User: What surface does this 74-residue minibinder cover on its target, the symmetrical bis(5'-nucleosyl)-tetraphosphatase from Bacillota?

Target: MIDLARIEEALRCRLDDERLRHTRGVVDAAVAMARRWGADPEKARLAALLHDYAKGLPPERLLELGRRFGVIADPAEEAFPDLLHAPVGAELVREEGLARDPEVLAAIRWHTTGTPGMGLLEKVIWLADMIEPGRDFPGVEILRRLAERDLDEALLAGLDHTIAYVLRTGRLLHLGSVRTRNWLLAERRRAGKPWPVPAVSSAW

Starting binder: SKKEEILREFKRVFDDFEFDFAFITSLFLYLYEQSDDPDDDEELKEDFEKQLEKAKDVFEKKLEKVLKELEDLN

The predicted pose of the binder on its target:
């Protein structure tokens, strides 16, 4: 069913060794989380393998493909075309016949920003990308522990971490990340469920 | 100016550490308050201490780099 040899050939043509090591880490994390939370491990493997398929394309190429596929949705993407690698990657993967399952393609498409209403596989891939074994940012091990307890709590913490990073560095914030974060928080609040709120400076 | 860029980088080094500290401590407290397994508590405390040490190491390395840039202005 899945032609892993063909996929690995395509990846070697697109990704350098550092990204391939990252990709293998994401596969490991995604498969483990899929088993833990009841997503399909083989779909998780495939989405993880292909999630960065368009990473490293030149900015001009990402814009050209983004326009051709009609996937540009946020002004941040035009100013920083690397943000298009997820939706462009999903379209290239589909076009080249590397994956056809809509669930797998959605997990690739939304792996950077998420999207409101996203399903279990999309959540697994988003979080696996952030916490795969090669990640070493301060706090990642505690986030991994949170992910073992509750996928949505870890996802909220990860989205807040990413949004805070964008704001601290003065980069353009993709509105999709904000929409995803607010959707997930609103769902937890309606259900009366807890969520981790980062401590903030009292300088306010 | 080059001085202004270095001072902004200097401030960012502290802002990054403040955020790392807040992230680590808030997640630790969240998990610790919900824990009911002493073995998990001990492992969590060990990870907490290691992650704080990592944040300190990252801060010190970034600070050393910025202080070197300040010295090189002369």
């Amino acid at each position: 069913m899945i032609d892993l040899a063909r996929i690995e050939e395509a990846l070697r043509c697109r990704l350098d060794d550092e990204r391939l090591r990252h990709t293998r880490g994401v596969v490991d994390a995604a498969v483990a989380m899929a088993r833990r939370w009841g997503a399909d491990p083989e779909k998780a493997r495939l989405a993880a393998l292909l999630h960065d398929y368009a990473k490293g394309l030149p900015p001009e190429r990402l814009l050209e493909l983004g326009r051709r596929f009609g996937v540009i949705a946020d002004p941040a993407e035009e100013a920083f075309p690397d943000l298009l690698h997820a939706p462009v990657g999903a379209e290239l993967v589909r076009e080249e016949g590397l994956a056809r399952d809509p669930e797998v393609l959605a997990a690739i498409r939304w792996h950077t920003t998420g999207t409101p209403g996203m399903g279990l596989l999309e959540k697994v891939i988003w979080l696996a990308d952030m916490i795969e074994p090669g990640r070493d940012f301060p706090g990642v091990e505690i986030l991994r522990r949170l992910a073992e307890r509750d996928l949505d709590e870890a996802l909220l913490a990860g989205l807040d971490h990413t949004i805070a990073y964008v704001l601290r560095t003065g980069r353009l914030l993709h509105l999709g990340s904000v929409r995803t974060r607010n959707w997930l928080l609103a769902e937890r609040r309606r259900a009366g469920k807890p969520w981790p709120v980062p401590a903030v400076s009292s300088a306010w | 100016s080059k001085k202004e860029e270095i001072l902004r980088e200097f401030k960012r080094v502290f802002d990054d550490f403040e955020f790392d500290f807040a992230f680590i401590t808030s997640l630790f407290l969240y998990l610790y308050e919900q824990s009911d397994d002493p073995d998990d508590d001990e492992e969590l405390k060990e990870d907490f201490e290691k992650q704080l040490e990592k944040a300190k190491d990252v801060f010190e390395k970034k600070l050393e780099k910025v202080l070197k840039e300040l010295e090189d202005l002369n």

Expert: Two binder helices cover the target's Asp136–Gly139 loop and the helical surface running from Val140 to Thr169, where nonpolar side chains lie among charged ones. All structures and binding outcomes here are computed predictions, not measurements. Each trial edits the parent sequence, the best binder so far, and is compared with it.

User: What do Asp20→Lys, Ile24→Leu and Phe28→Tyr do?

Expert: They rank far worse. In the parent sequence, Asp20 and Ile24 on the first helix meet target Pro138, Ile24 also meets Gly139 and Ile142, and Phe28 grazes Ile142. The variant cannot be placed reliably, so a disturbed fit against the loop is only a guess.

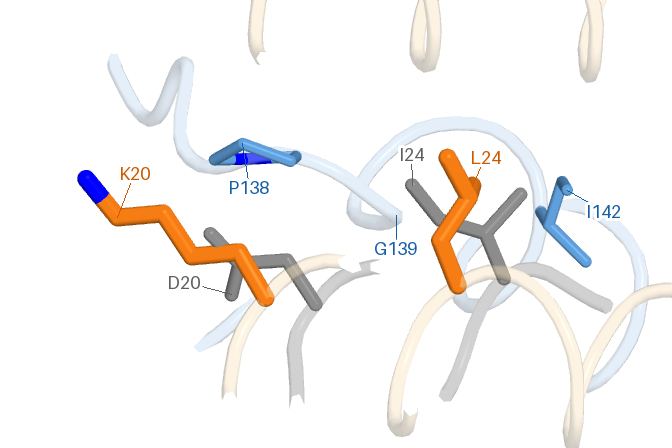
Ile24→Leu and Asp20→Lys, with old side chains gray and new ones orange, beside target Pro138, Gly139 and Ile142 in blue. Throughout, dashed lines are the polar contacts of just the one model drawn; the discussion ignores those that don't recur across predictions.

User: And Phe19→Tyr, Asp47→Asn and Gln51→Leu?

Expert: This trial scores far below the parent sequence, with no dependable binding arrangement. Phe19 originally rests on target His161, Ala164 and Arg168. On the second helix, the edits remove the charge that pairs with target Arg145 and the amide that hydrogen-bonds to the Gly139 and Val140 backbone. Any of the three could be responsible.

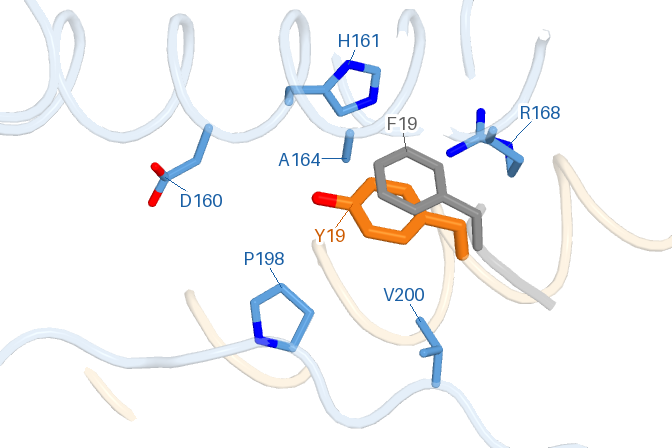
Phe19→Tyr with target His161, Ala164 and Arg168.

User: What about Phe19→Trp, Leu44→Gln and Ala55→Tyr?

Expert: The modelled interface deteriorates sharply. Trp19 additionally reaches target Asp160 and Val200, Gln44 stays marginal, and Tyr55 remains on target Pro138. However, binder Tyr30 loses its hydrogen bond to target Glu153, so the larger rings may shift the binder.

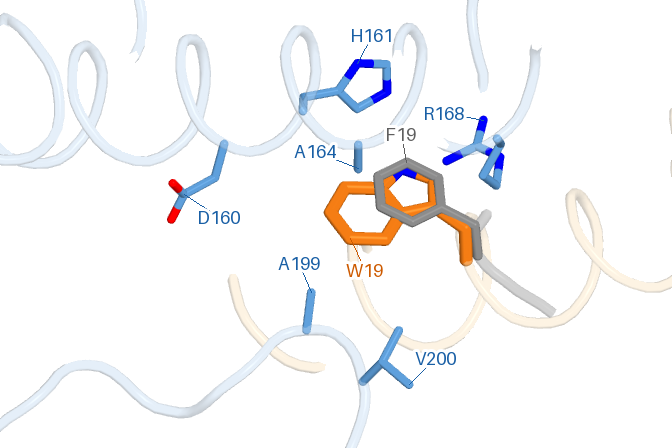
Phe19→Trp among target Asp160, His161, Ala164, Arg168 and Val200.

User: How do Phe19→His, Ser26→Lys and Glu43→Ser fare?

Expert: They rank about the same and are not kept. His19 retains the old ring's partners and hydrogen-bonds to target Arg168. Lys26 trades target Pro198 and Ala199 for Val197, while Ser43 replaces a salt bridge to target Arg145 with hydrogen bonding. These exchanges may balance out.

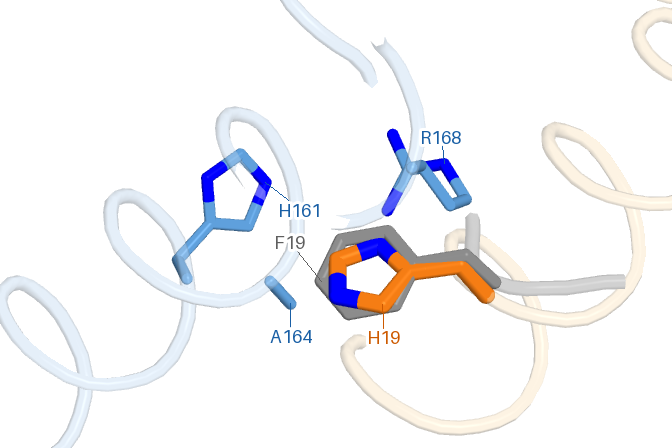
Phe19→His beside target His161, Ala164 and Arg168.

User: What follows from Glu18→Gln, Leu31→Glu and Leu44→Ile?

Expert: This set is predicted to impair binding severely. Glu31 forms salt bridges with target Arg145 and Arg149 but gives up leucine's packing against Leu146. Binder positions 18 and 44 hardly engage the target, which suggests that charge pairing cannot replace nonpolar contact at 31.

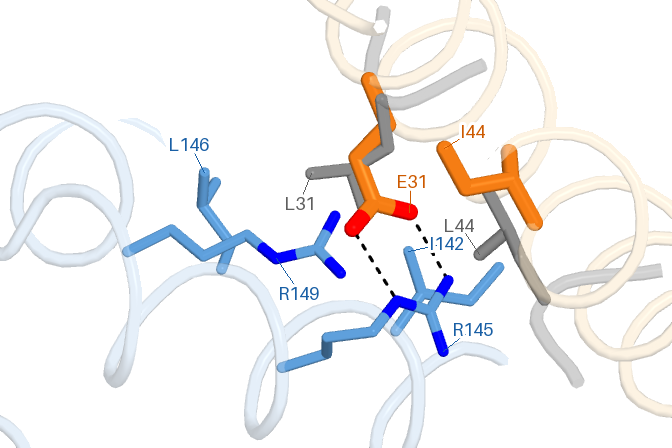
Leu31→Glu and Leu44→Ile near target Arg145, Leu146 and Arg149.

User: And Tyr30→Lys, Gln34→Asn and Gln51→Glu?

Expert: They score level with the parent sequence, which stays. Lys30 loses the ring's contact with target Pro194 through Pro196, perhaps offset by a salt bridge to Glu153. Asn34 drops already faint contacts, and Glu51 preserves glutamine's hydrogen bonds to the target backbone.

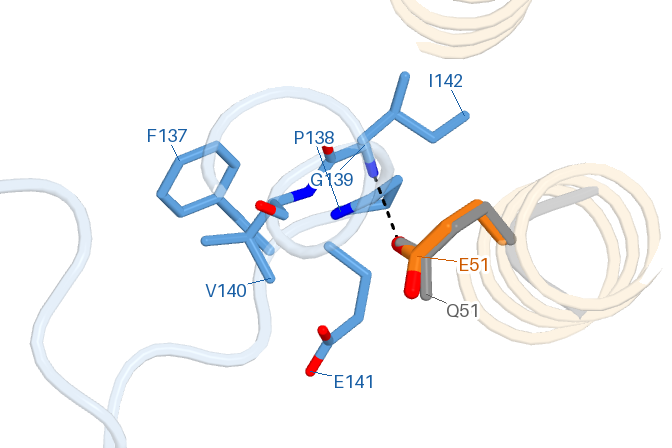
Gln51→Glu with target Gly139, Val140, Glu141 and Ile142.

User: What about Arg12→Phe, Asp20→Asn and Phe23→Trp?

Expert: The modelled interface improves, and this becomes the parent sequence. Where Arg12 only brushes target Arg168, Phe12 lies against Tyr165, Arg168 and Thr169. Trp23 keeps the old ring's partners, adds target Phe137 and Ala157, and hydrogen-bonds to the Ala157 backbone, which phenylalanine's ring cannot do. Asn20 eases away from target Pro138. Both new rings plausibly help, though neither is tested alone.

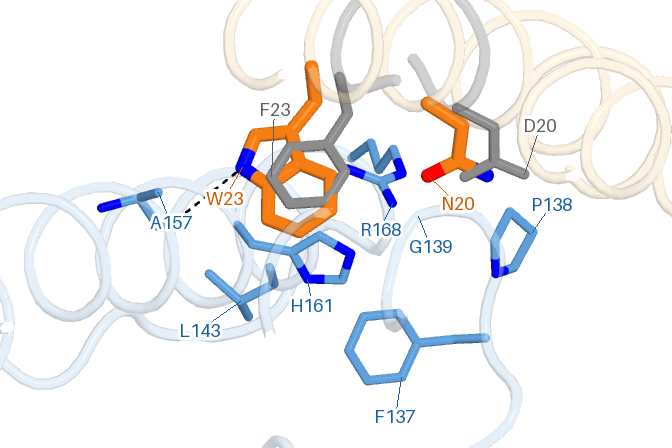
Phe23→Trp and Asp20→Asn amid target Phe137, Pro138, Leu143, Ala157 and His161.

User: What do Asp15→Met, Asp16→Leu and Asn20→Asp do?

Expert: They rank far worse than the new parent sequence. Met15 and Leu16 still touch target Arg168, but Asp16's salt bridge is gone, and binder Phe12 leaves target Tyr165. Asp20 remains peripheral. Arg168 may prefer a polar partner at binder position 16.

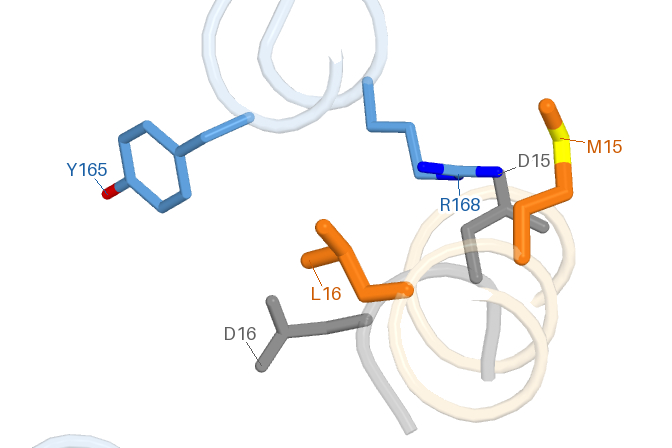
Asp16→Leu and Asp15→Met beside target Tyr165 and Arg168.

User: How about Glu4→Asp, Tyr30→Lys and Gln34→Asn?

Expert: Predicted binding is essentially unchanged, so the parent sequence stands. Lys30 exchanges tyrosine's contacts with target Leu146 and Asp150 for a salt bridge to Glu153, apparently an even trade here. Binder positions 4 and 34 make little or no contact either way.

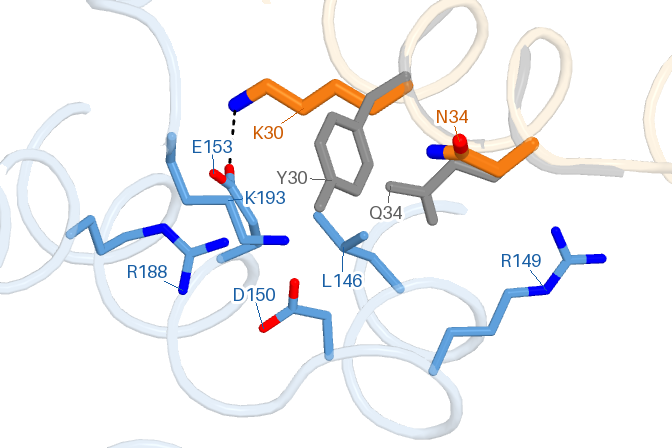
Tyr30→Lys and Gln34→Asn near target Leu146, Arg149, Asp150 and Glu153.

User: And Phe19→Met, Asp47→Met and Ala55→Gln?

Expert: This trial scores below the parent sequence. Met19 loses target His161, which may favor a flat ring. Met47 swaps the salt bridge to target Arg145 for packing against Glu141, Ile142 and Arg145, while Gln55 stays on target Pro138. Their effects cannot be separated.

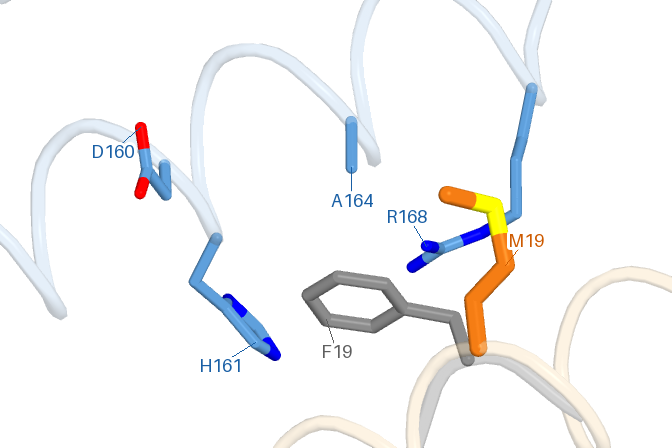
Phe19→Met with target His161, Ala164 and Arg168.

User: What happens with Asp16→Ser, Trp23→Phe and Tyr30→Lys?

Expert: The combination is predicted to impair binding. Phe23 loses target Phe137, Gly139 and Leu143, along with the hydrogen bond to Ala157. Ser16 holds target Arg168 by a hydrogen bond instead of a salt bridge, and Lys30 again pairs with target Glu153. Since this parent sequence tolerates Lys30 in another trial, the smaller ring is a likelier cause, although Ser16 may contribute.

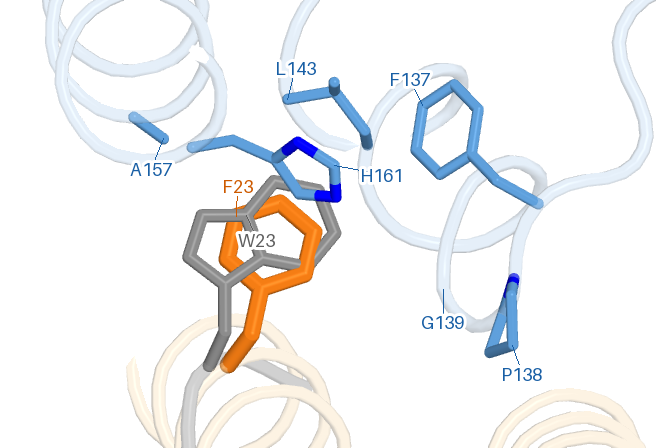
Trp23→Phe among target Phe137, Gly139, Leu143, Ala157 and His161.

User: How do Asp15→Glu, Asp16→Thr and Asp47→Leu fare?

Expert: They rank better, and all three enter the parent sequence. Glu15 stays against target Arg168, and Thr16 replaces the salt bridge there with a hydrogen bond. Leu47 gives up its predecessor's salt bridge to lie against target Glu141, Ile142 and Arg145. Covering Ile142 and removing a negative charge near Glu141 may help, but Met47 reaches the same residues in a lower-ranked variant, so those contacts alone guarantee nothing.

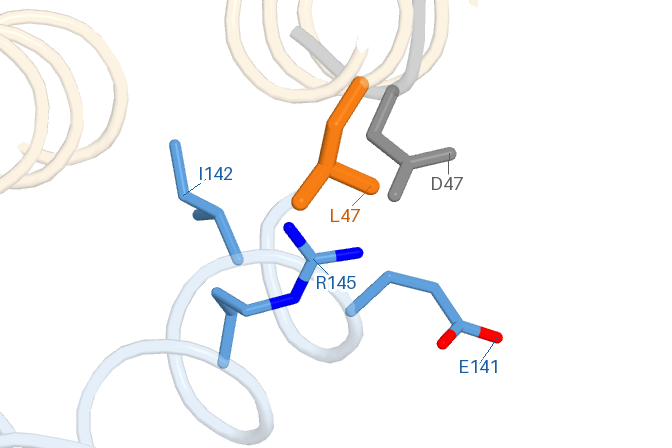
Asp47→Leu beside target Glu141, Ile142 and Arg145.

User: What about Phe12→Ile, Tyr30→Phe and Ala55→Val?

Expert: The modelled interface deteriorates. Ile12 loses target Tyr165 and only skims Arg168 and Thr169. Phe30 keeps tyrosine's packing but, lacking the hydroxyl, loses hydrogen bonds to target Asp150 and Lys193. Val55 still meets target Pro138. Either loss could explain the decline.

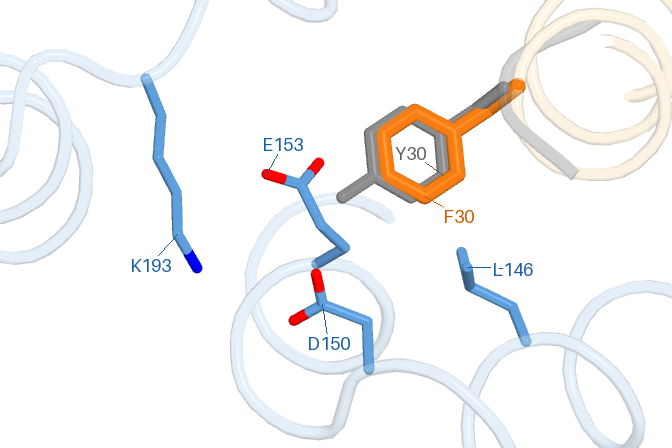
Tyr30→Phe with target Leu146, Asp150, Glu153 and Lys193.

User: And Ile24→Arg, Lys54→Pro and Ala55→His?

Expert: They score far below the parent sequence, leaving no trustworthy placement. All three original residues touch target Pro138, and Lys54 hydrogen-bonds to the target's Asp136 backbone. Arginine and histidine may crowd this loop, and proline may distort the binder's second helix.

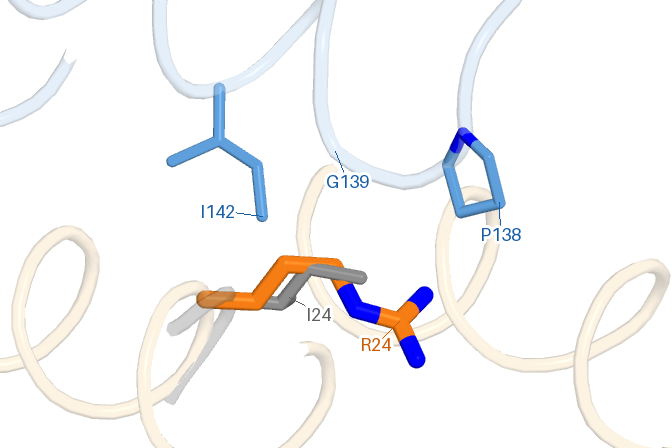
Ile24→Arg near target Pro138, Gly139 and Ile142.

User: What do Glu9→Leu, Tyr30→Lys and Gln51→Glu do?

Expert: They rank worse. Binder position 9 stays off the interface. Lys30 pairs with target Glu153 but forfeits hydrogen bonds to Asp150 and Lys193, and Glu51 loses the bond to target Val140. Binder Leu27 and Leu31 also shed nonpolar contacts. Lys30 and Glu51 are tolerated together earlier, so their cost may depend on the surrounding sequence.

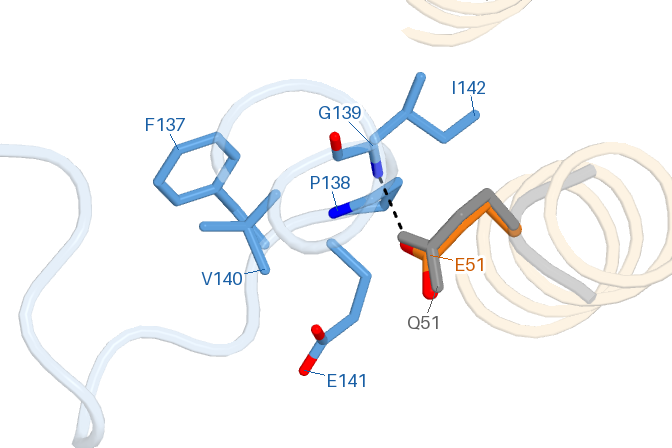
Gln51→Glu beside target Gly139, Val140, Glu141 and Ile142.

User: Which design ranks best overall?

Expert: It carries Arg12→Phe, Asp15→Glu, Asp16→Thr, Asp20→Asn, Phe23→Trp and Asp47→Leu. It scores above the start, and its interface is confidently predicted.

Final binder: SKKEEILREFKFVFETFEFNFAWITSLFLYLYEQSDDPDDDEELKELFEKQLEKAKDVFEKKLEKVLKELEDLN

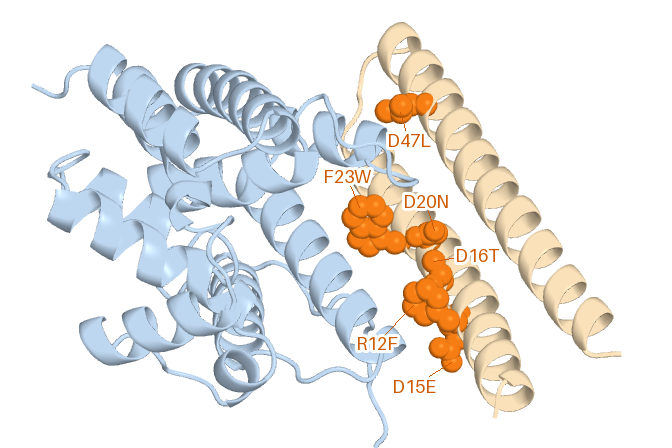
The whole final complex, with the target pale blue, the binder pale orange and side chains that differ from the start as orange spheres.

User: What does this target want from a binder?

Expert: The predictions favor an aromatic and nonpolar face on the binder's first helix: Phe12 against target Tyr165, a modest ring at 19 against target His161, and Trp23 reaching target Phe137 and the Ala157 backbone. Binder Leu27 and Leu31 cover target Ile142 and Leu146, with Leu47 joining from the second helix.

Around that core, they favor polar partners: binder Thr16 for target Arg168, Tyr30 for Asp150 and Lys193, and Gln51 for the Gly139 and Val140 backbone.

They disfavor charge at binder positions 24 and 31, leucine at 16 or 51, larger rings at 19, proline at 54 and enlarging Ala55. Because every trial combines edits, each of these preferences remains an inference.